Study Guide: A Nanobody on a Helical Face of a DUF5069 Domain Protein

How can a small binding surface satisfy greasy and acidic neighbours at once? That is the problem posed by this site on the DUF5069 domain-containing protein from a Chloroflexota bacterium. One part is nonpolar and includes an exposed aromatic ring and small residues; beside it runs a helix that mixes nonpolar side chains with acids and an amide. The binder is a nanobody, a single antibody domain that reaches its target mainly through three loops, CDR1 to CDR3. Nothing here was measured in a laboratory: the structures are computed, and each effect is called from how a structure prediction model rates the interface.

Target sequence: MSQPPIERPFRPRARDVTVDGVPWIARMSDKAKAFAGGYIDEYIYPCPIDRRVLAQLQLSSEDFIQLAVEAASDEQLAEDVRSHVAELRKAQVA
Starting nanobody sequence: DVQLQESGGGLVQAGGSLRLSCAASGSILSLAIIGWWRQAPGKEREFVARILSNGNIALADSVKGRFTISIDSAENTLALQMNRLKPEDTAVYYCFAYRDDEYWGQGTQVTVSS

Computed backbone of the complex, before any changes:
Amino acid sequence: MSQPPIERPFRPRARDVTVDGVPWIARMSDKAKAFAGGYIDEYIYPCPIDRRVLAQLQLSSEDFIQLAVEAASDEQLAEDVRSHVAELRKAQVA
Amino acid sequence: DVQLQESGGGLVQAGGSLRLSCAASGSILSLAIIGWWRQAPGKEREFVARILSNGNIALADSVKGRFTISIDSAENTLALQMNRLKPEDTAVYYCFAYRDDEYWGQGTQVTVSS
């Protein structure tokens, strides 16, 4: 009773919904949360498209789960992803 | 290749308690998700509880207030404390982990009698 029931079947946001101008991330975030919460139903995380997007973001599937679960909003998720990329670029600068 | 081994299942009367343990090969703290799922006869496997690597905990609504999930990092084990057990909690309980792949234990039977 502490939160509303999760609507079944689970359905992530559409492929073209953007986060910070980037498609797929909203859908992937919904799937990552559902996977970690045990309600992903017939959807797959990480699916082949998730893997390509994560590679482009230089994020592992497990790190993205944590970002998705902890983000209070799509804007916070975008900020956390940007911070991750900035840390990687800092490690590359010698 | 994470190997998971459950223990602590058994027969208990309604209202009673049981504590399940899951031993993991390798460091349990390196896992992105560690948790418990259960499957009653004739039903689909269902989520019970999990912990993320940052300590974030989620439990299924049906067990909130009755079950507690925890990690003992010194013993490298996951625990599920199950209190105020009901006949509907009767199931095989599986330890589950995720890193780059899903890993499952063999399961341990919990039977709650009226």

Residues are numbered sequentially along each chain shown, not by an antibody scheme. In the starting model, the binder's Ile33, Tyr98 and Glu102 lie against the target's Phe35, while its Trp37 and Phe47 cover the target's glycines 37 and 38. Binder CDR2 runs along the mixed helix, where Leu52 meets Val69 and Ser53, Asn54 and Asn56 reach Gln66 or Glu70. This is the first working design, and each mutation below is tested on the working design of the moment.

Arg50 sits in the binder's CDR2. Does the R50P variant bind the target more tightly than the working design does?
Prediction: No, far less tightly, so the working design stays. Arg50 hydrogen-bonds through its side chain to the backbone of the target's Ala36 and also lies against that residue. With Pro50 the model finds no placement it can trust. A likely reason is that proline's short, nonpolar side chain cannot make that hydrogen bond.

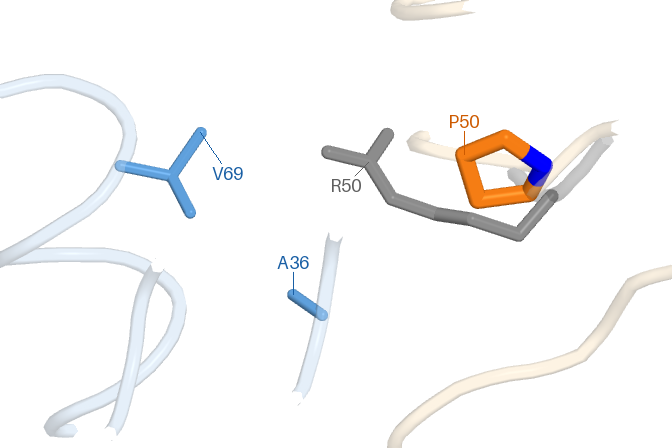
R50P, with the old side chain in gray, the new one in orange and the target's Ala36 and Val69 in blue; the variant is laid onto the earlier design's pose. Here and below, any dashes link polar atoms that lie close in one sampled model; the description keeps to bonds found in a majority of the models.

Asn56 is also in CDR2. Would N56M hurt how this binder sticks to the target?
Prediction: Yes, it's expected to hurt badly, and the mutation is dropped. Asn56 hydrogen-bonds to the target's Glu70; with Met56 the predicted pose becomes unreliable. Methionine's side chain is nonpolar, so it probably offers poor compensation for a lost polar contact beside an acid.

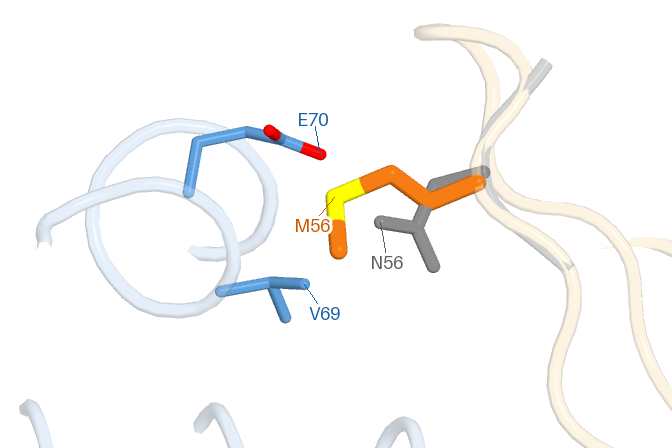
N56M beside the target's Val69 and Glu70, laid onto the earlier design's pose.

Leu52 occupies the same loop. Would L52Q disrupt binding to the target?
Prediction: Yes, binding is severely disrupted, and Leu52 is kept. Leucine rests on the target's Val69, one nonpolar side chain against another. Gln52 leaves the model without a dependable arrangement, perhaps because a polar amide is a poor match for valine.

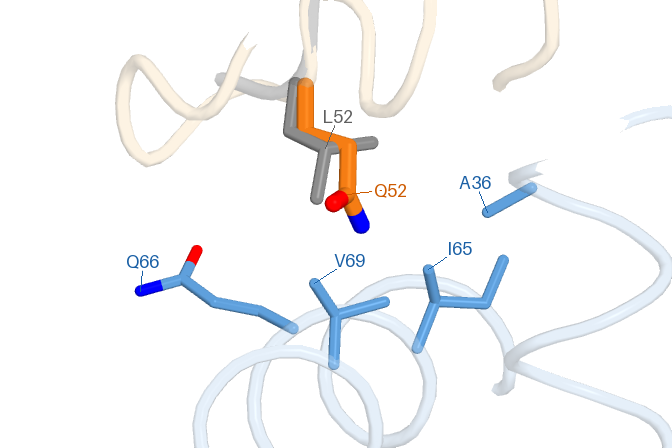
L52Q near the target's Ala36, Ile65, Gln66 and Val69, laid onto the earlier design's pose.

Return to position 56, this time with an acid. Where does the N56D variant stand relative to the working design in terms of binding the target?
Prediction: Far behind it, so Asn56 remains. The original asparagine hydrogen-bonds to the target's Glu70, whereas no trustworthy contact can be read for Asp56. Aspartate is close to asparagine in size but normally carries a negative charge, so repulsion from Glu70 is a plausible cause.

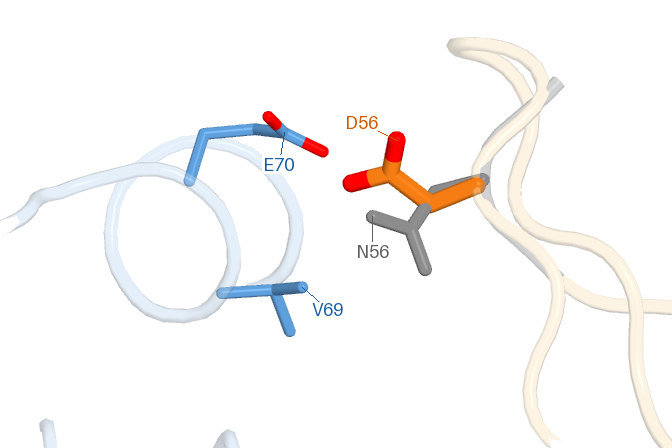
N56D beside the target's Val69 and Glu70, laid onto the earlier design's pose.

Ala58 lies near the end of CDR2. Is the A58L variant a stronger binder?
Prediction: Yes, stronger, and Leu58 is carried forward. Ala58 has no steady contact with the target, while Leu58 lies against the target's Gly37. The larger nonpolar side chain probably helps by covering a surface that alanine leaves open.

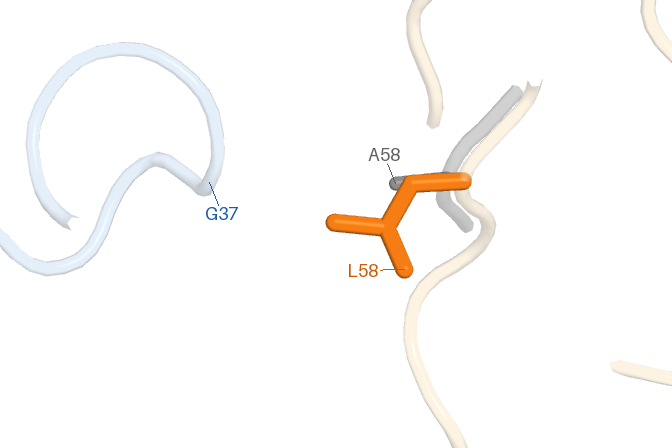
A58L beside the target's Gly37.

Ala32 is in CDR1. Does the A32V variant bind the target more tightly than the working design, now carrying Leu58?
Prediction: No, far less tightly, and Ala32 is retained. This small residue sits against the target's Glu62. Val32 yields no pose the model will stand behind. Valine is bulkier, so crowding is a reasonable inference, though the contacts alone do not prove it.

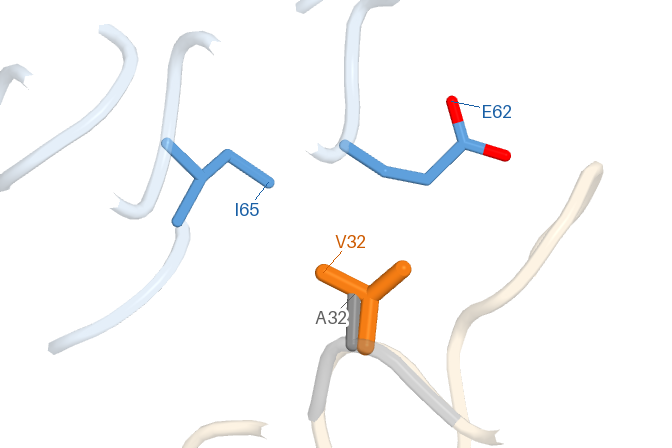
A32V near the target's Glu62 and Ile65, laid onto the earlier design's pose.

What if Arg50 becomes an acid? Would R50D hurt how this binder sticks to the target?
Prediction: Yes, it's predicted to hurt a great deal, and Arg50 stays. The arginine side chain hydrogen-bonds to the backbone of the target's Ala36; for Asp50, the modelled interface is too uncertain to show a replacement. Aspartate is shorter and opposite in charge, so it probably cannot fill arginine's role.

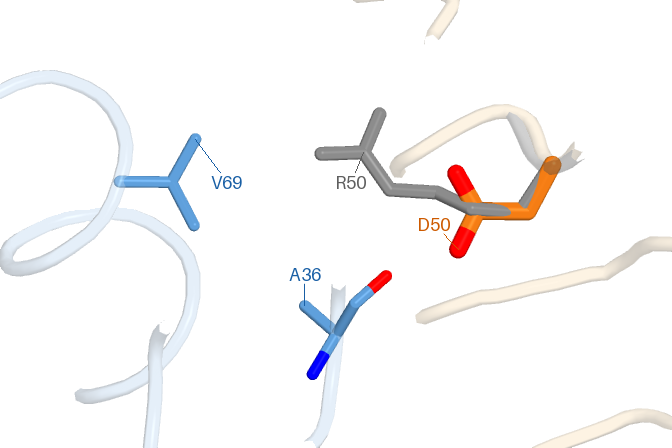
R50D near the target's Ala36 and Val69, laid onto the earlier design's pose.

Glu102 belongs to CDR3. Would E102Y disrupt binding to the target?
Prediction: Yes, binding is strongly disrupted, and the mutation is not kept. Glu102 lies against the target's Phe35. Although an aromatic side chain might seem suited to that ring, Tyr102 gives no confident arrangement. The known contact does not explain why the substitution costs so much.

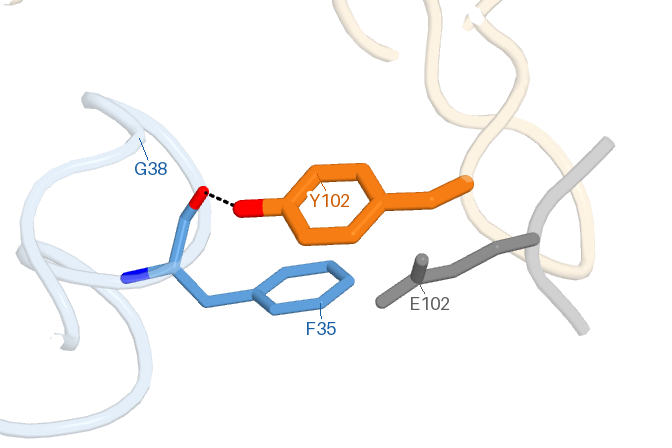
E102Y near the target's Phe35 and Gly38.

Arg99 is another CDR3 residue. Where does the R99E variant stand relative to the working design in binding the target?
Prediction: Far behind it, so Arg99 remains for now. Arginine makes only slight contact with the target's Ser61 and Glu62, and the model cannot settle on a pose for Glu99. Swapping a positive charge for a negative one near Glu62 probably introduces repulsion.

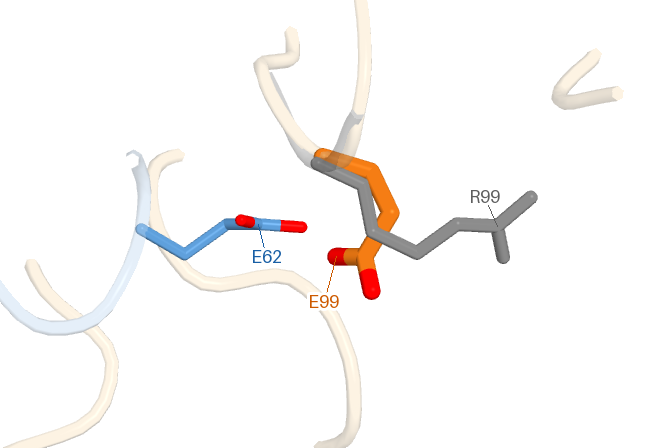
R99E beside the target's Glu62, laid onto the earlier design's pose.

Phe96 sits at the start of CDR3. Is the F96Q variant a stronger binder?
Prediction: No, it's a much weaker binder, and Phe96 is kept. Its contact with the target's Phe35 is only marginal, and Gln96 comes with no reliable pose. Glutamine lacks an aromatic ring, but losing so light a contact does not account for such a large effect.

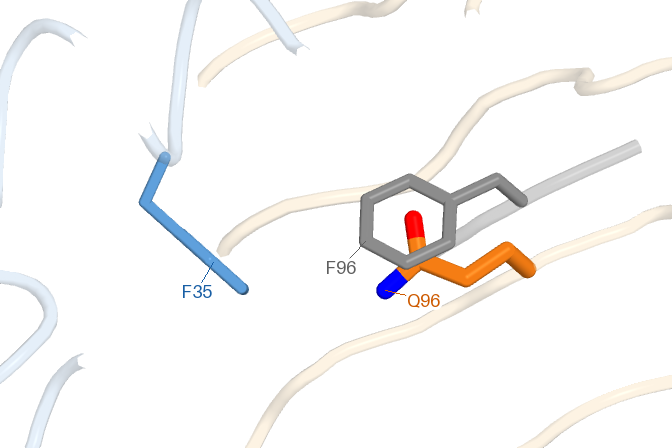
F96Q near the target's Phe35.

Position 99 can also take a different kind of side chain. Does the R99H variant bind the target more tightly than the working design does?
Prediction: Yes, more tightly, and His99 joins the working design. In place of arginine's slight touch on Ser61 and Glu62, His99 lies firmly against the target's Glu62. The neighbouring binder residue Asp100 gains a backbone hydrogen bond to Glu62, though its own negative charge now sits close to that acid. Histidine avoids the negative charge of glutamate, which plausibly makes it a better neighbour for Glu62.

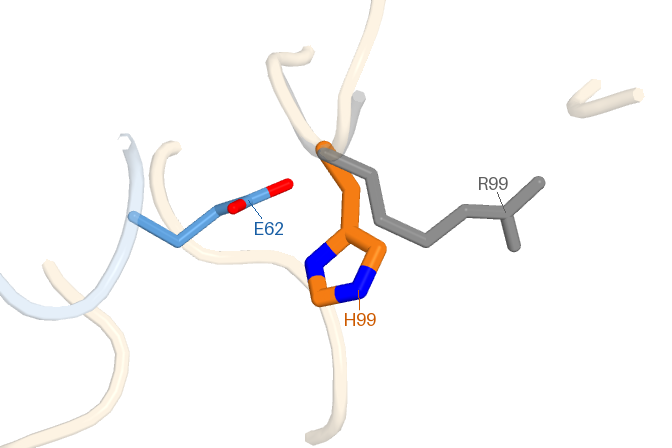
R99H beside the target's Glu62.

Next comes Asp100 itself. Would D100G hurt how this binder sticks to the target?
Prediction: No, it should help, actually, and Gly100 is carried forward. The backbone hydrogen bond to the target's Glu62 remains, while the acidic side chain near it is gone. Relief of like-charge repulsion is the likely benefit.

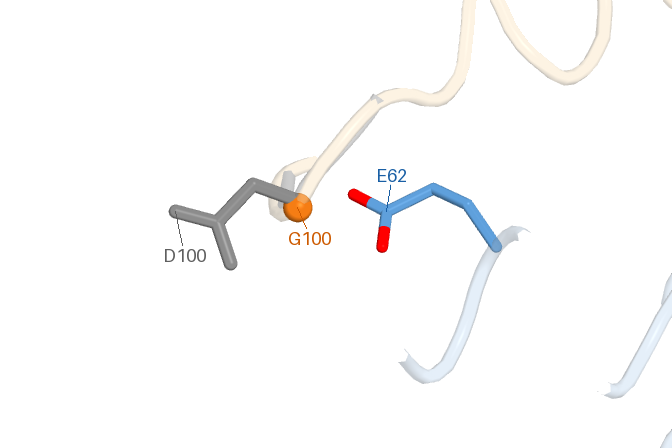
D100G beside the target's Glu62.

Glu102 is now tested with a small nonpolar side chain. Would E102V disrupt binding to the target?
Prediction: Yes, binding is heavily disrupted, and Glu102 stays. The glutamate's contact with the target's Phe35 cannot be traced in the variant, whose pose is not dependable. Because both tyrosine and valine fail here, neither aromaticity nor nonpolar character is enough, and the contacts leave the reason open.

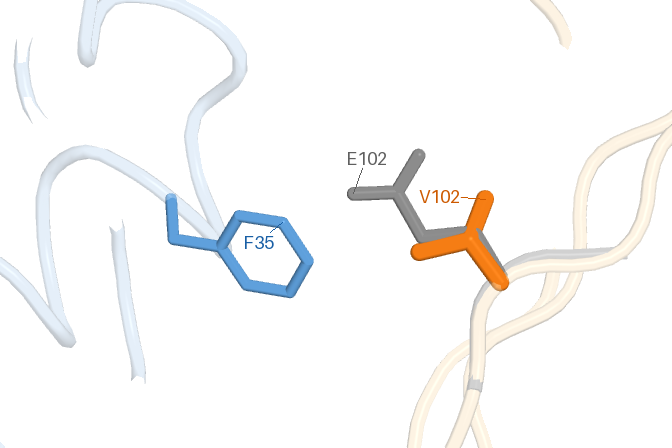
E102V near the target's Phe35, laid onto the earlier design's pose.

Ile33, in CDR1, faces a conservative change. Where does the I33V variant stand relative to the working design in terms of binding the target?
Prediction: Far behind it, so Ile33 is retained. Isoleucine lies against the target's Phe35 and Ala36; Val33 leaves the model unsure where the binder sits. Valine is also nonpolar but slightly smaller, so it may fill this contact less well, though the size of the penalty is surprising.

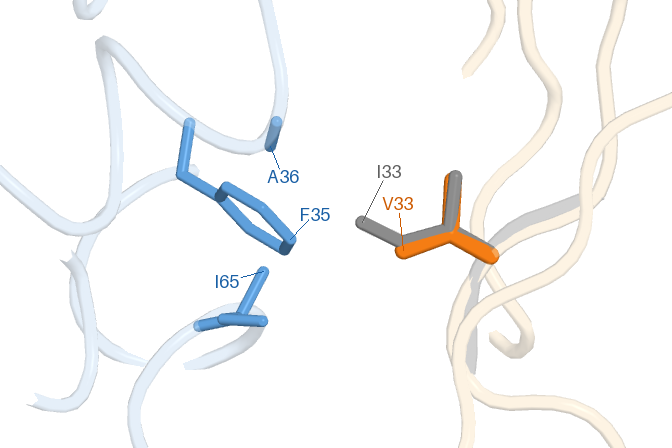
I33V near the target's Phe35, Ala36 and Ile65, laid onto the earlier design's pose.

Asn54 is in CDR2, facing the mixed helix. Is the N54R variant a stronger binder?
Prediction: Yes, stronger, and Arg54 enters the working design. Asn54 touches the target's Gln66 and hydrogen-bonds to Glu70. Arg54 contacts both residues, forms a salt bridge with Glu70 and adds a backbone hydrogen bond to Gln66. Nearby, the binder's Ala32 gains a backbone hydrogen bond to Gln66 and Leu52 reaches Ile65, while Asn56 loses its hydrogen bond to Glu70. Pairing positive arginine with negative glutamate is the likeliest source of the gain.

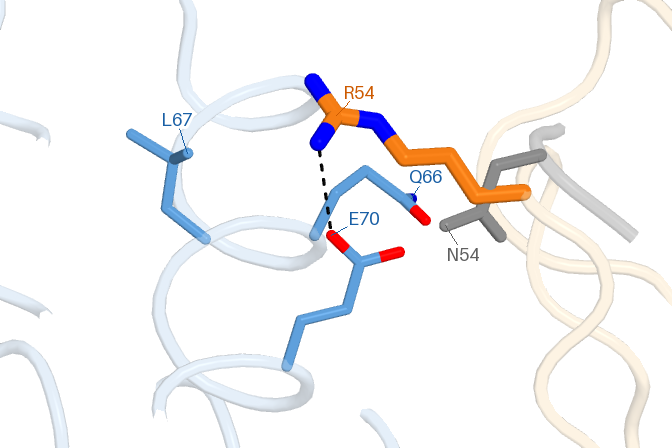
N54R near the target's Gln66, Leu67 and Glu70.

Finally, Arg50 meets a nonpolar replacement. Does the R50V variant bind the target more tightly than the working design does?
Prediction: No, far less tightly, and Arg50 remains. Its side-chain hydrogen bond to the backbone of the target's Ala36 disappears, and Val50 only grazes that residue. Asn56 gains a hydrogen bond to Gln66 and Leu58 reaches Ala36, but Ala32's backbone hydrogen bond to Gln66 and Leu52's contact with Ile65 are lost. Valine cannot replace arginine's polar contact, which probably contributes to the drop.

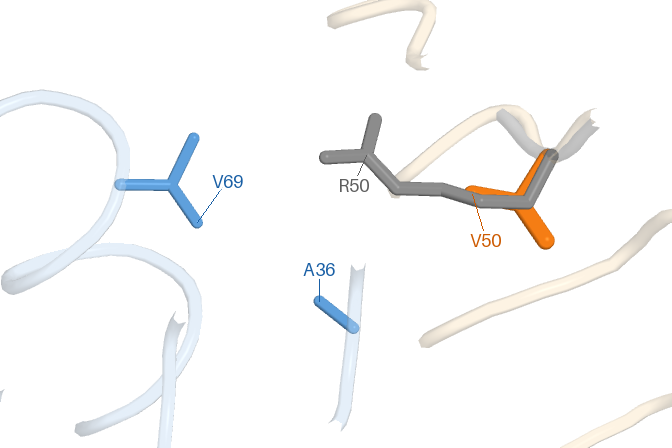
R50V near the target's Ala36 and Val69.

The overall best is therefore the design carrying A58L/R99H/D100G/N54R, predicted to be far better than the start, with a confident modelled interface.

Final nanobody sequence: DVQLQESGGGLVQAGGSLRLSCAASGSILSLAIIGWWRQAPGKEREFVARILSRGNILLADSVKGRFTISIDSAENTLALQMNRLKPEDTAVYYCFAYHGDEYWGQGTQVTVSS

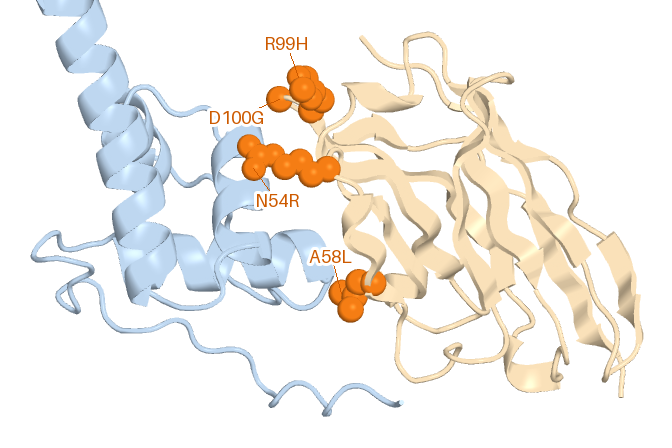
The whole final complex, with the target in pale blue, the binder in pale orange and the side chains that differ from the start as orange spheres.

What does this target want from a binder? Around the target's Phe35, Ala36 and glycines, the predictions favor nonpolar cover from Ile33 and Leu58, with Arg50 supplying a hydrogen bond to Ala36's backbone; proline, aspartate and valine all fail at position 50. Along the helix, they favor nonpolar Leu52 against Val69 and positively charged Arg54 opposite Glu70. Near Glu62, they favor small Ala32, His99 and an uncharged Gly100, and they warn against placing an acid at position 99.

Some lessons stay less certain. Asn56 tolerates neither methionine nor aspartate in the backgrounds tested, yet its hydrogen bond to Glu70 is absent from the final model, so that bond alone cannot be what matters. Glu102 and Phe96 also appear best left alone, for reasons the contacts do not settle. Overall, the predictions favor matching nonpolar surface with nonpolar side chains, answering the target's acids with positive or neutral groups, and keeping new negative charge away from them.